The target was subunit C of molybdenum-containing formylmethanofuran dehydrogenase 1, an archaeal protein, and the sequence used may represent only one of its domains. The site lay near the start of that sequence, along an exposed strand edge and the loops around it.

Target sequence: MSGGKILIDGNARSQLGGGITGGEIVVRRNVENFCGIRQGGGTILVKGSAVRGVGAEMNAGTVAVCGEIKQFTPGFVETGRENNPKLGENQLVGCFTKFAGDYAISKNPKGILYALDNNIVDNRGR

Starting binder, a 64-residue miniprotein: QPLRVVVDPKRQTIYLSGKFSPAEARAALKDAVRELRKGKGEIIVVVNEDISADLVAVIREALN

The predicted pose of the binder on its target:
């Protein structure tokens, strides 16, 4: 998908938005595994939770998860925090931690992951 | 619930609800997208159900 907008009022299954190069996908509820896998552009916004593999192998574009991420994707590195970020046409509310990735596939990846601070469940700091 | 399709040219929006297969979605979206491309602006697809990645891929393909 290189353009257009998809609004999903329900949940989405594994690999939502995999490989998109443009456009927007908004999920009002939860996703499963590998949301944004191999994403090369565009914006994915998840209002609910995700399980694991968010942004796996992404090289560009943006994914935001407003709910819990049960298992964080290892190749993402924290780059800062941003209050109330605007992602395309979507105005988010809250303090988000920004991550760059996926470093598993590139030394200079252009993928961006936003995660809401007070909902992060992350095995890396355990 | 069978597939329900509502096309709103004023909002450039296609509303999909009910249970449907990839084939049903592809067929319905072909006609709906053709109709909305007579107008201006970005096409928006709203899905009022839980959805699989396969069905999202069909919608993505139709919007190209």
């Amino acid at each position: 998908m290189s353009g257009g907008k998809i609004l999903i009022d329900g949940n989405a299954r594994s690999q939502l938005g995999g490989g998109i190069t443009g456009g927007e996908i908004v999920v009002r509820r939860n996703v499963e595994n590998f949301c944004g896998i191999r994403q090369g552009g565009g914006t994915i916004l998840v209002k609910g939770s995700a399980v694991r593999g968010v942004g796996a192998e992404m090289n560009a574009g943006t994914v935001a998860v407003c709910g819990e991420i049960k298992q964080f994707t290892p190749g993402f590195v924290e780059t800062g925090r941003e209050n109330n970020p605007k992602l395309g046409e979507n105005q988010l509310v809250g303090c988000f931690t920004k991550f760059a990735g996926d470093y598993a596939i590139s030394k200079n990846p252009k993928g961006i992951l936003y995660a809401l601070d007070n909902n992060i469940v992350d095995n890396r700091g355990r | 619930q069978p597939l329900r399709v509502v096309v709103d040219p004023k909002r450039q929006t296609i509303y999909l609800s009910g249970k449907f297969s990839p084939a049903e979605a592809r067929a319905a979206l072909k006609d709906a997208v053709r109709e909305l491309r007579k107008g201006k602006g970005e096409i928006i697809v709203v899905v009022n159900e839980d959805i699989s990645a396969d069905l999202v891929a069909v919608i993505r393909e139709a919007l190209n």

None of these binders was made or assayed, so every structure and every effect on binding is a prediction.

At the start, the binder's third strand paired with the target backbone at Lys5, Leu7 and Asp9. The following binder loop met the target's Asn11 to Arg13, and the binder's second helix lay against the target's Ile6, Gln15 and Leu16. Each design was made from, and compared with, the best one so far, called the parent.

The first design, I44W, gave a large predicted loss. On the binder's pairing strand, Ile44 had rested against the target's Lys5 and Leu7, whereas tryptophan reached only Lys5. The broad, rigid ring probably fitted this stretch of sheet less well than a compact branched side chain.

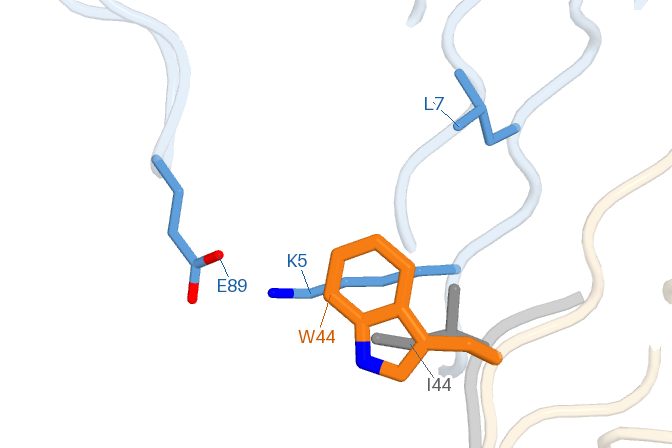
I44W beside the target's Lys5, Leu7 and Glu89, with the old side chain in gray, the new one in orange and target residues in blue. Here and below, any dashes link polar atoms that lie close in one sampled model; the text goes by what most predictions agree on, which may be fewer bonds.

S21D with R37K produced a predicted loss. Binder position 21 lay in a loop and position 37 in the first helix, and neither held a consistent contact with the target before or after. The contacts did not explain the result.

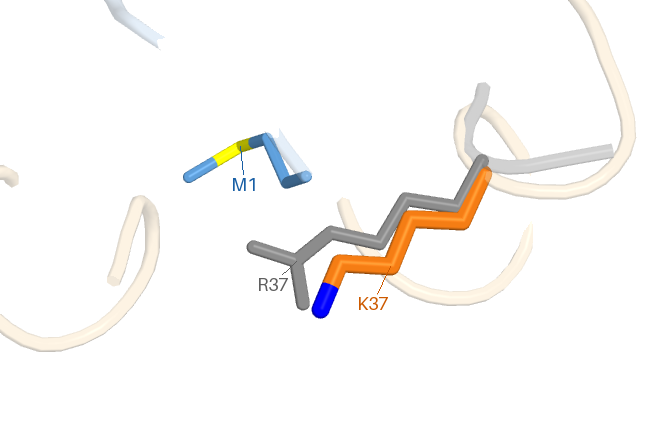
R37K, shown with the target's Met1.

Combining R60N and N64S led to a large predicted loss. Arg60, in the binder's second helix, had lain against the target's Met1 and Ile20 and hydrogen-bonded to the Gly18 backbone; the shorter asparagine kept only Met1. At the binder's tail, serine dropped Asn64's hydrogen bond to the target's Ser2 backbone. This parent may have depended on having some of those attachments.

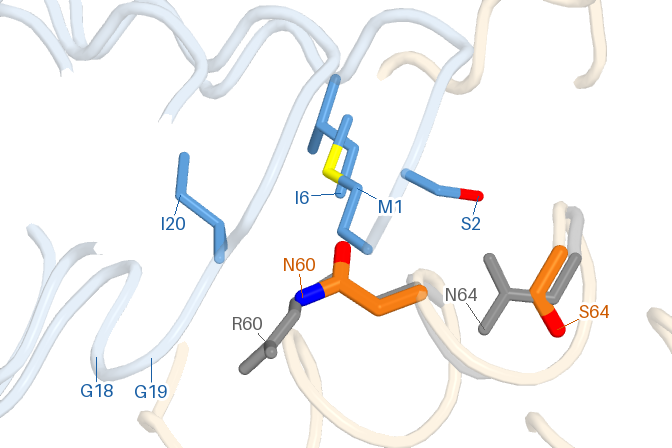
R60N and N64S near the target's Met1, Ser2, Ile6, Gly18 and Ile20.

E42R together with R60N brought a predicted gain, and this design became the parent. In the loop before the binder's pairing strand, Arg42 kept the glutamate's contacts with the target's Gly4 and Lys5, hydrogen-bonded to the backbone of Gly3 instead of Gly4, and added salt bridges to Glu24 and Glu89. Asn60 only grazed the target's Ile6 and Ile20, while binder Ile44 lost target Leu7 and binder Ile51 lost target Ala12. A positive charge beside two acids was the likeliest benefit, although E42R was never tried alone.

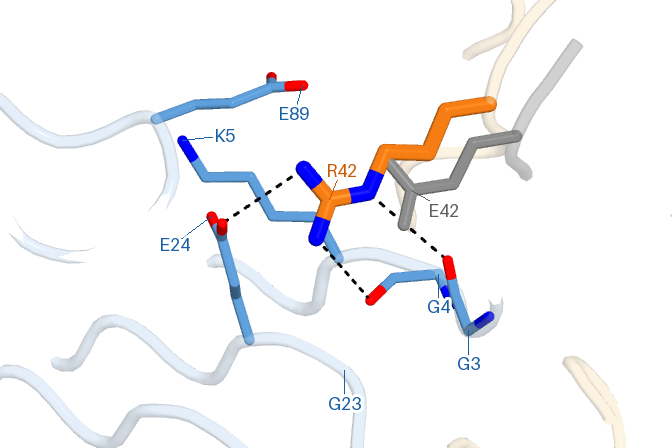
E42R among the target's Gly3, Gly4, Lys5, Glu24 and Glu89.

I44V left predicted binding essentially unchanged, and the parent stayed. Valine touched the target's Lys5 and Leu7, where this parent's isoleucine touched only Lys5. Regaining Leu7 made no evident difference, suggesting that tryptophan's trouble had been its bulk more than that missing contact.

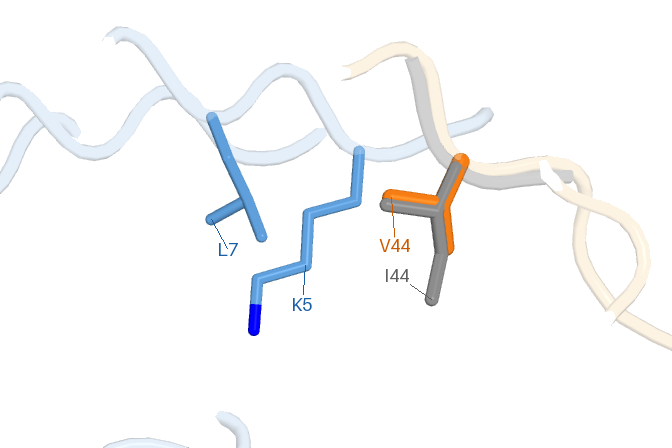
I44V with the target's Lys5 and Leu7.

A design with E49I and V56I showed a large predicted loss. Binder loop position 49 skimmed the target's Ile8, Gly10 and Asn11 with either side chain, so a charge was traded for a hydrophobic group with little to bury against. In the second helix, Ile56 added target Ile6 to valine's Leu16 contact. Binder residues 44, 51 and 60 gained contacts, but Val47 left target Ile8 and Ala53 left target Gln15. Either change could have been responsible.

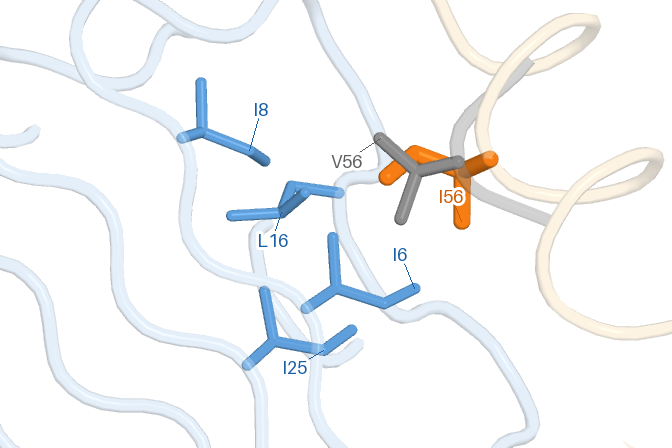
V56I facing the target's Ile6, Ile8, Leu16 and Ile25.

P22Q yielded a predicted gain and was carried forward. Neither proline nor glutamine at this position in the binder's first helix made a lasting contact with the target. An effect on the binder's own fold was possible, but the interface offered no explanation.

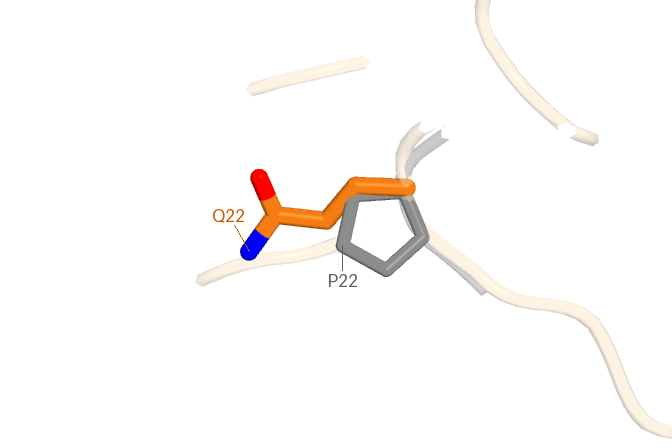
P22Q, with no target residue close enough to be drawn.

With N48K and N64S came a predicted gain, and both entered the parent. Just past the binder's pairing strand, Asn48 had hardly reached the target's Asp9; lysine lay against it and formed a salt bridge. Ser64 again gave up the tail's hydrogen bond to target Ser2, so the new charge pair was the more plausible source of the gain. The parent now held both R60N and N64S, which had fared badly as a pair on the starting binder, so their effect evidently depended on context.

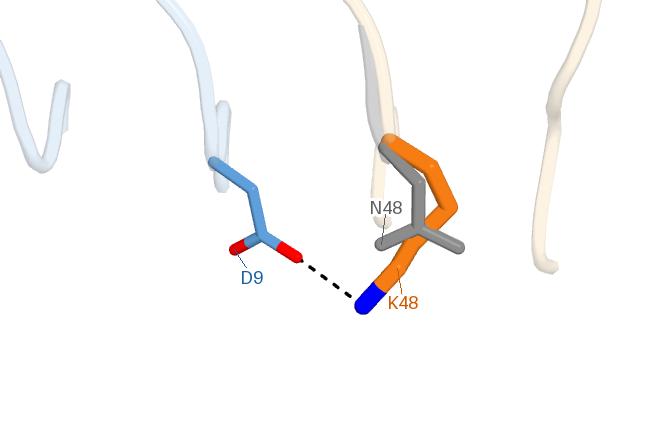
N48K next to the target's Asp9.

E49T plus D50Y resulted in a large predicted loss. Asp50, in the binder loop, had hydrogen-bonded to both the backbone and side chain of the target's Asn11 and formed a salt bridge with Arg13. Tyrosine leaned on both residues but made none of those bonds, and Thr49 only brushed target Ile8. Losing the aspartate's polar network probably mattered, though the change at 49 could have contributed.

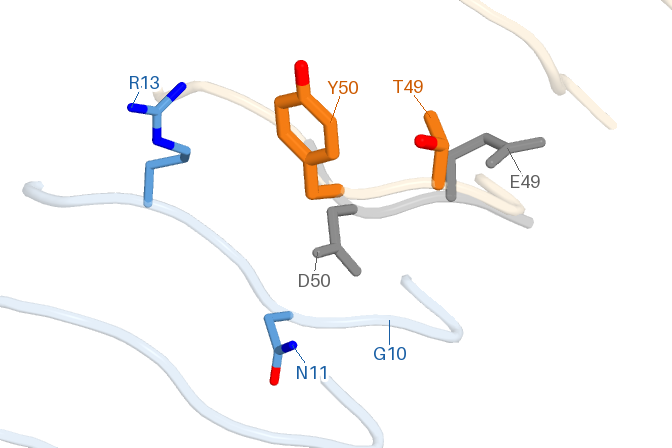
D50Y and E49T beside the target's Gly10, Asn11 and Arg13.

A large predicted loss followed K48R and E49L. Arginine preserved the salt bridge to the target's Asp9 but not lysine's close packing, and Leu49 remained as peripheral as the glutamate. Binder Ile51 gained target Ala12, while binder Leu63 lost target Ile6. Every replacement of Glu49 had accompanied a large loss, hinting at a role for this acid that its faint contacts did not reveal.

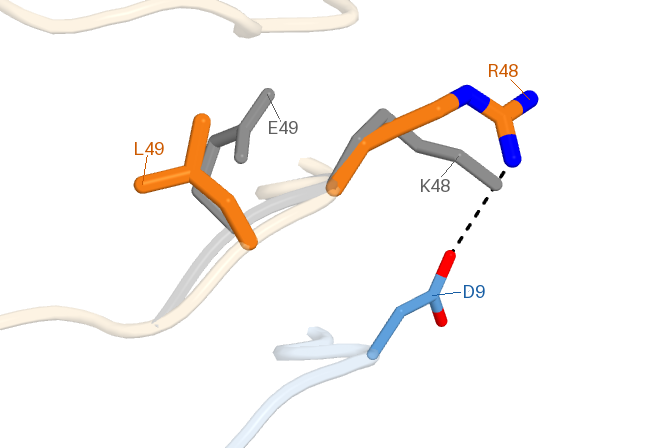
E49L and K48R with the target's Asp9.

For V47Q and L63E, the outcome was a large predicted loss. Val47 had closed the binder's pairing strand with backbone hydrogen bonds to the target's Leu7 and Asp9 and a side chain against Ile8; glutamine kept just a glancing contact with Asp9. Glu63, in the second helix, abandoned leucine's packing on target Gly4 and Ile6. The binder shifted, its backbone bond to target Lys5 passed from Ile43 to Arg42 and Ile44, and Arg42 lost its salt bridge to target Glu24. Polar groups probably suited these hydrophobic contacts poorly.

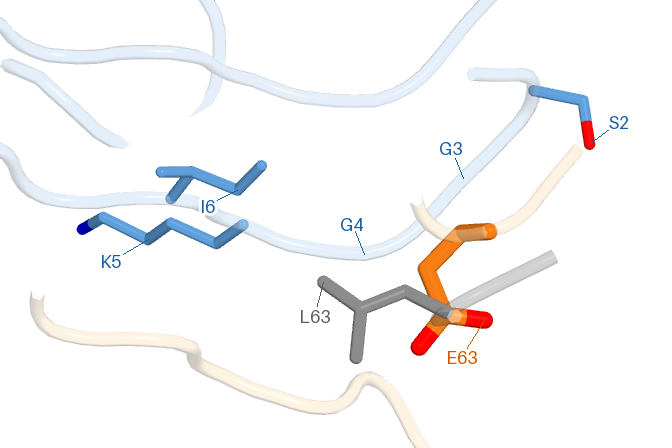
L63E near the target's Ser2, Gly4 and Ile6.

On its own, A53Q caused a predicted loss. Ala53, early in the binder's second helix, had sat against the target's Gln15. Glutamine added Leu16 and a hydrogen bond to the Gly17 backbone, and binder Ile51 gained target Ala12, but farther along the helix Leu63 came away from target Gly4 and Ile6. The longer side chain may have disturbed how the helix sat, despite its extra contacts.

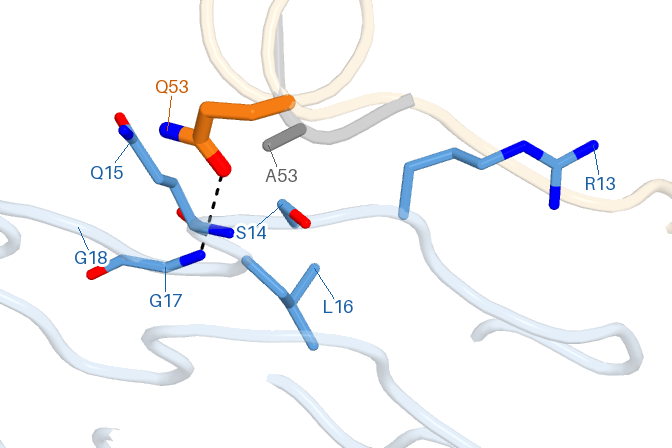
A53Q along the target loop from Arg13 to Gly18.

I43L with I51V made no appreciable predicted difference and was not retained. Leu43 kept the strand's backbone bond to the target's Lys5. In the loop, Val51 preserved the backbone bonds to target Asn11 and Arg13 and the Ile8 contact, and added Ala12. Binder residues 47, 48 and 63 each shed a packing contact, but overall these similar hydrophobic side chains seemed tolerated.

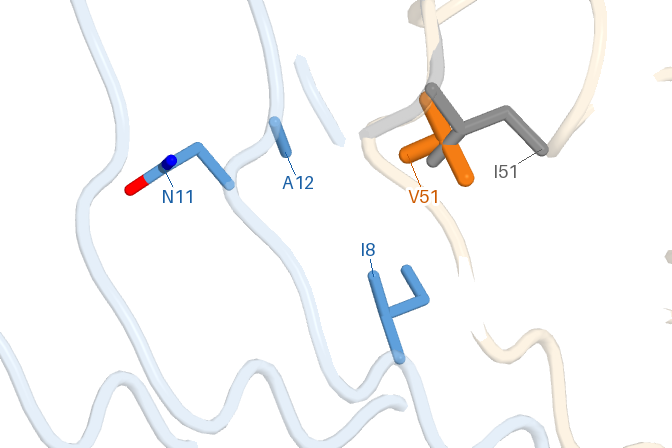
I51V with the target's Ile8, Asn11 and Ala12.

Pairing V47A with I51T gave a large predicted loss. Both binder positions kept their backbone hydrogen bonds, but alanine no longer reached the target's Ile8, and threonine set a hydroxyl-bearing side chain against it. Binder Leu63 also lost target Gly4 and Ile6. The pair probably left Ile8 with too little hydrophobic cover, which backbone pairing could not make up for.

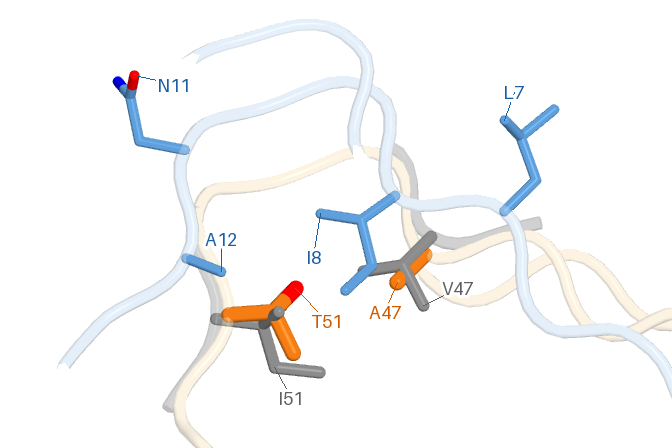
I51T and V47A around the target's Leu7, Ile8, Asn11 and Ala12.

I43F and V56I together registered a large predicted loss. Phe43 kept the backbone bond to the target's Lys5 and reached Met1, while Ile56 touched Ala12 and Arg13 as well as Leu16. The binder moved, making new contacts through residues 45, 51 and 60, but Ile51 lost its backbone bond to target Arg13 and Ala53 left target Gln15. Added bulk at either position may have forced the rearrangement.

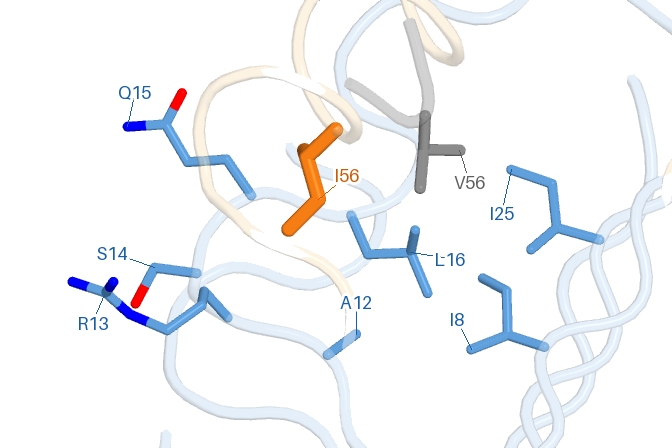
V56I beside the target's Ile8, Ala12, Arg13 and Leu16.

The design carrying S52P and A53V showed a large predicted loss. Binder loop position 52 stayed at the fringe of the target's Arg13, while Val53 met Arg13 and Ser14 in place of Gln15. Binder Ile51 gained target Ala12, but Lys48 and Leu63 lost their packing. A rigid proline followed by a branched residue may have distorted the entry to the helix.

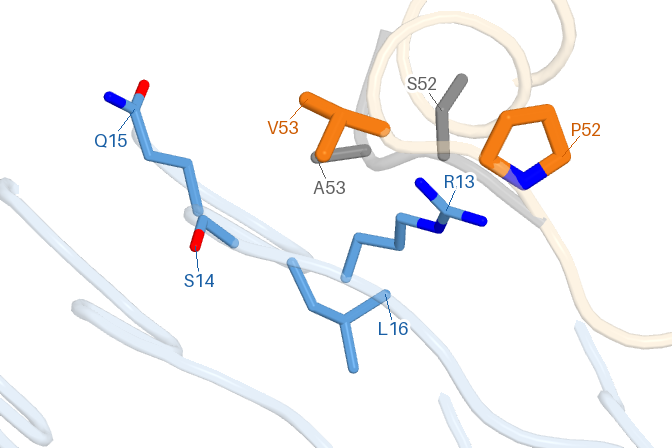
A53V and S52P against the target's Arg13, Ser14, Gln15 and Leu16.

K48E with I59V amounted to a predicted loss. Glutamate replaced the salt bridge to the target's Asp9 with two neighboring negative charges, whereas Val59, in the second helix, kept isoleucine's contact with target Ile6. Repulsion was the more likely cause.

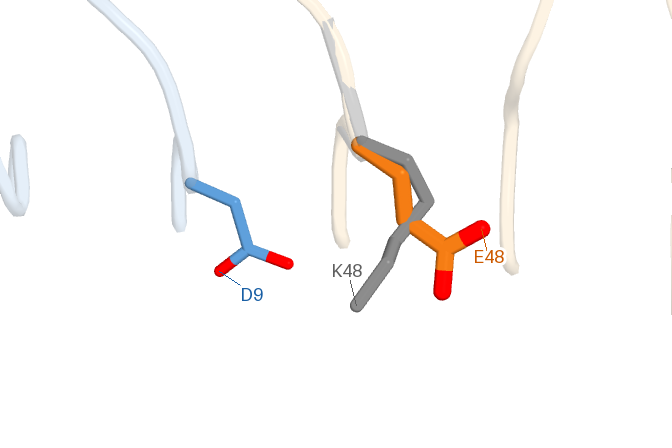
K48E close to the target's Asp9.

A predicted loss came from V46R and V56L. On the pairing strand, Arg46 retained valine's contact with the target's Leu7 and formed a salt bridge with Asp9, but also approached the like-charged Arg28. Leu56 still met target Leu16. Binder Glu49 gained a backbone bond to target Gly10 and Ile51 gained Ala12, yet Ile51 lost its bond to Arg13, and Lys48 and Ala53 lost packing. Each enlargement of Val56 had coincided with Ala53 leaving target Gln15, which suggested crowding.

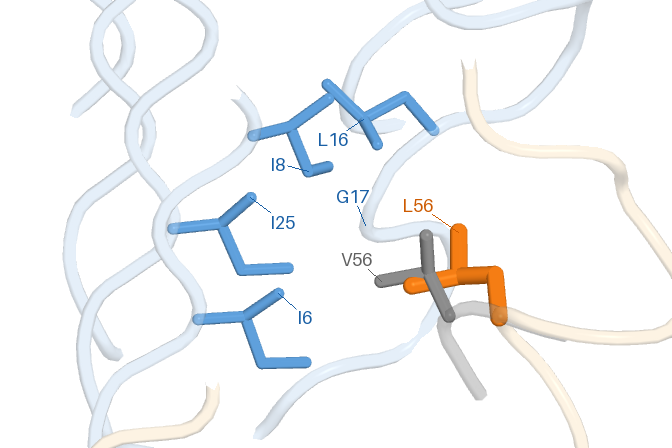
V56L among the target's Ile6, Ile8, Leu16 and Ile25.

The best design overall carried P22Q, E42R, N48K, R60N and N64S. It showed a large predicted gain over the start, and its interface was modelled with confidence.

Final binder: QPLRVVVDPKRQTIYLSGKFSQAEARAALKDAVRELRKGKGRIIVVVKEDISADLVAVINEALS

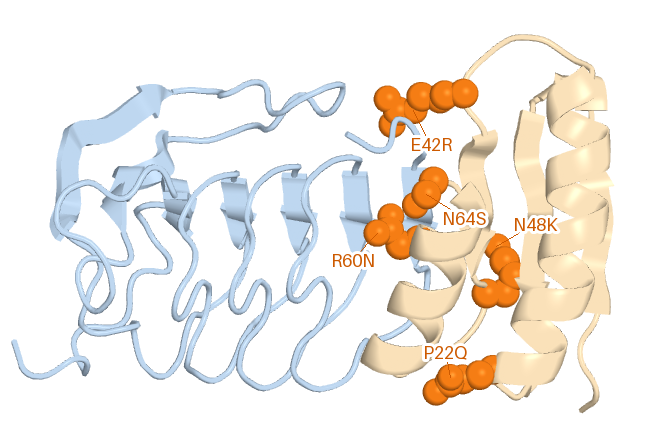
The final complex, with the target in pale blue, the binder in pale orange and side chains that differ from the start as orange spheres.

The predictions favored a binder that paired with the target's strand edge through the backbones of residues 43, 45 and 47, and continued along Asn11 and Arg13 through residue 51. They favored compact hydrophobic side chains around that pairing: isoleucine or valine at binder position 44 and Val46 over target Leu7, Val47 and isoleucine or valine at 51 against target Ile8, and Ile59 and Leu63 against target Ile6. Small residues, Ala53 and Val56, suited the place where the helix met target Gln15 and Leu16. Matching charges flanked this core, with binder Arg42 at target Glu24, Lys48 at Asp9, and Asp50 at Asn11 and Arg13.

The clearest things to avoid were tryptophan at binder position 44 and glutamine at 53, each a predicted loss on its own. Paired changes also argued, less directly, against enlarging Val56, putting polar residues at 47, 51 or 63, replacing Glu49 or Asp50, and placing an acid beside the target's Asp9.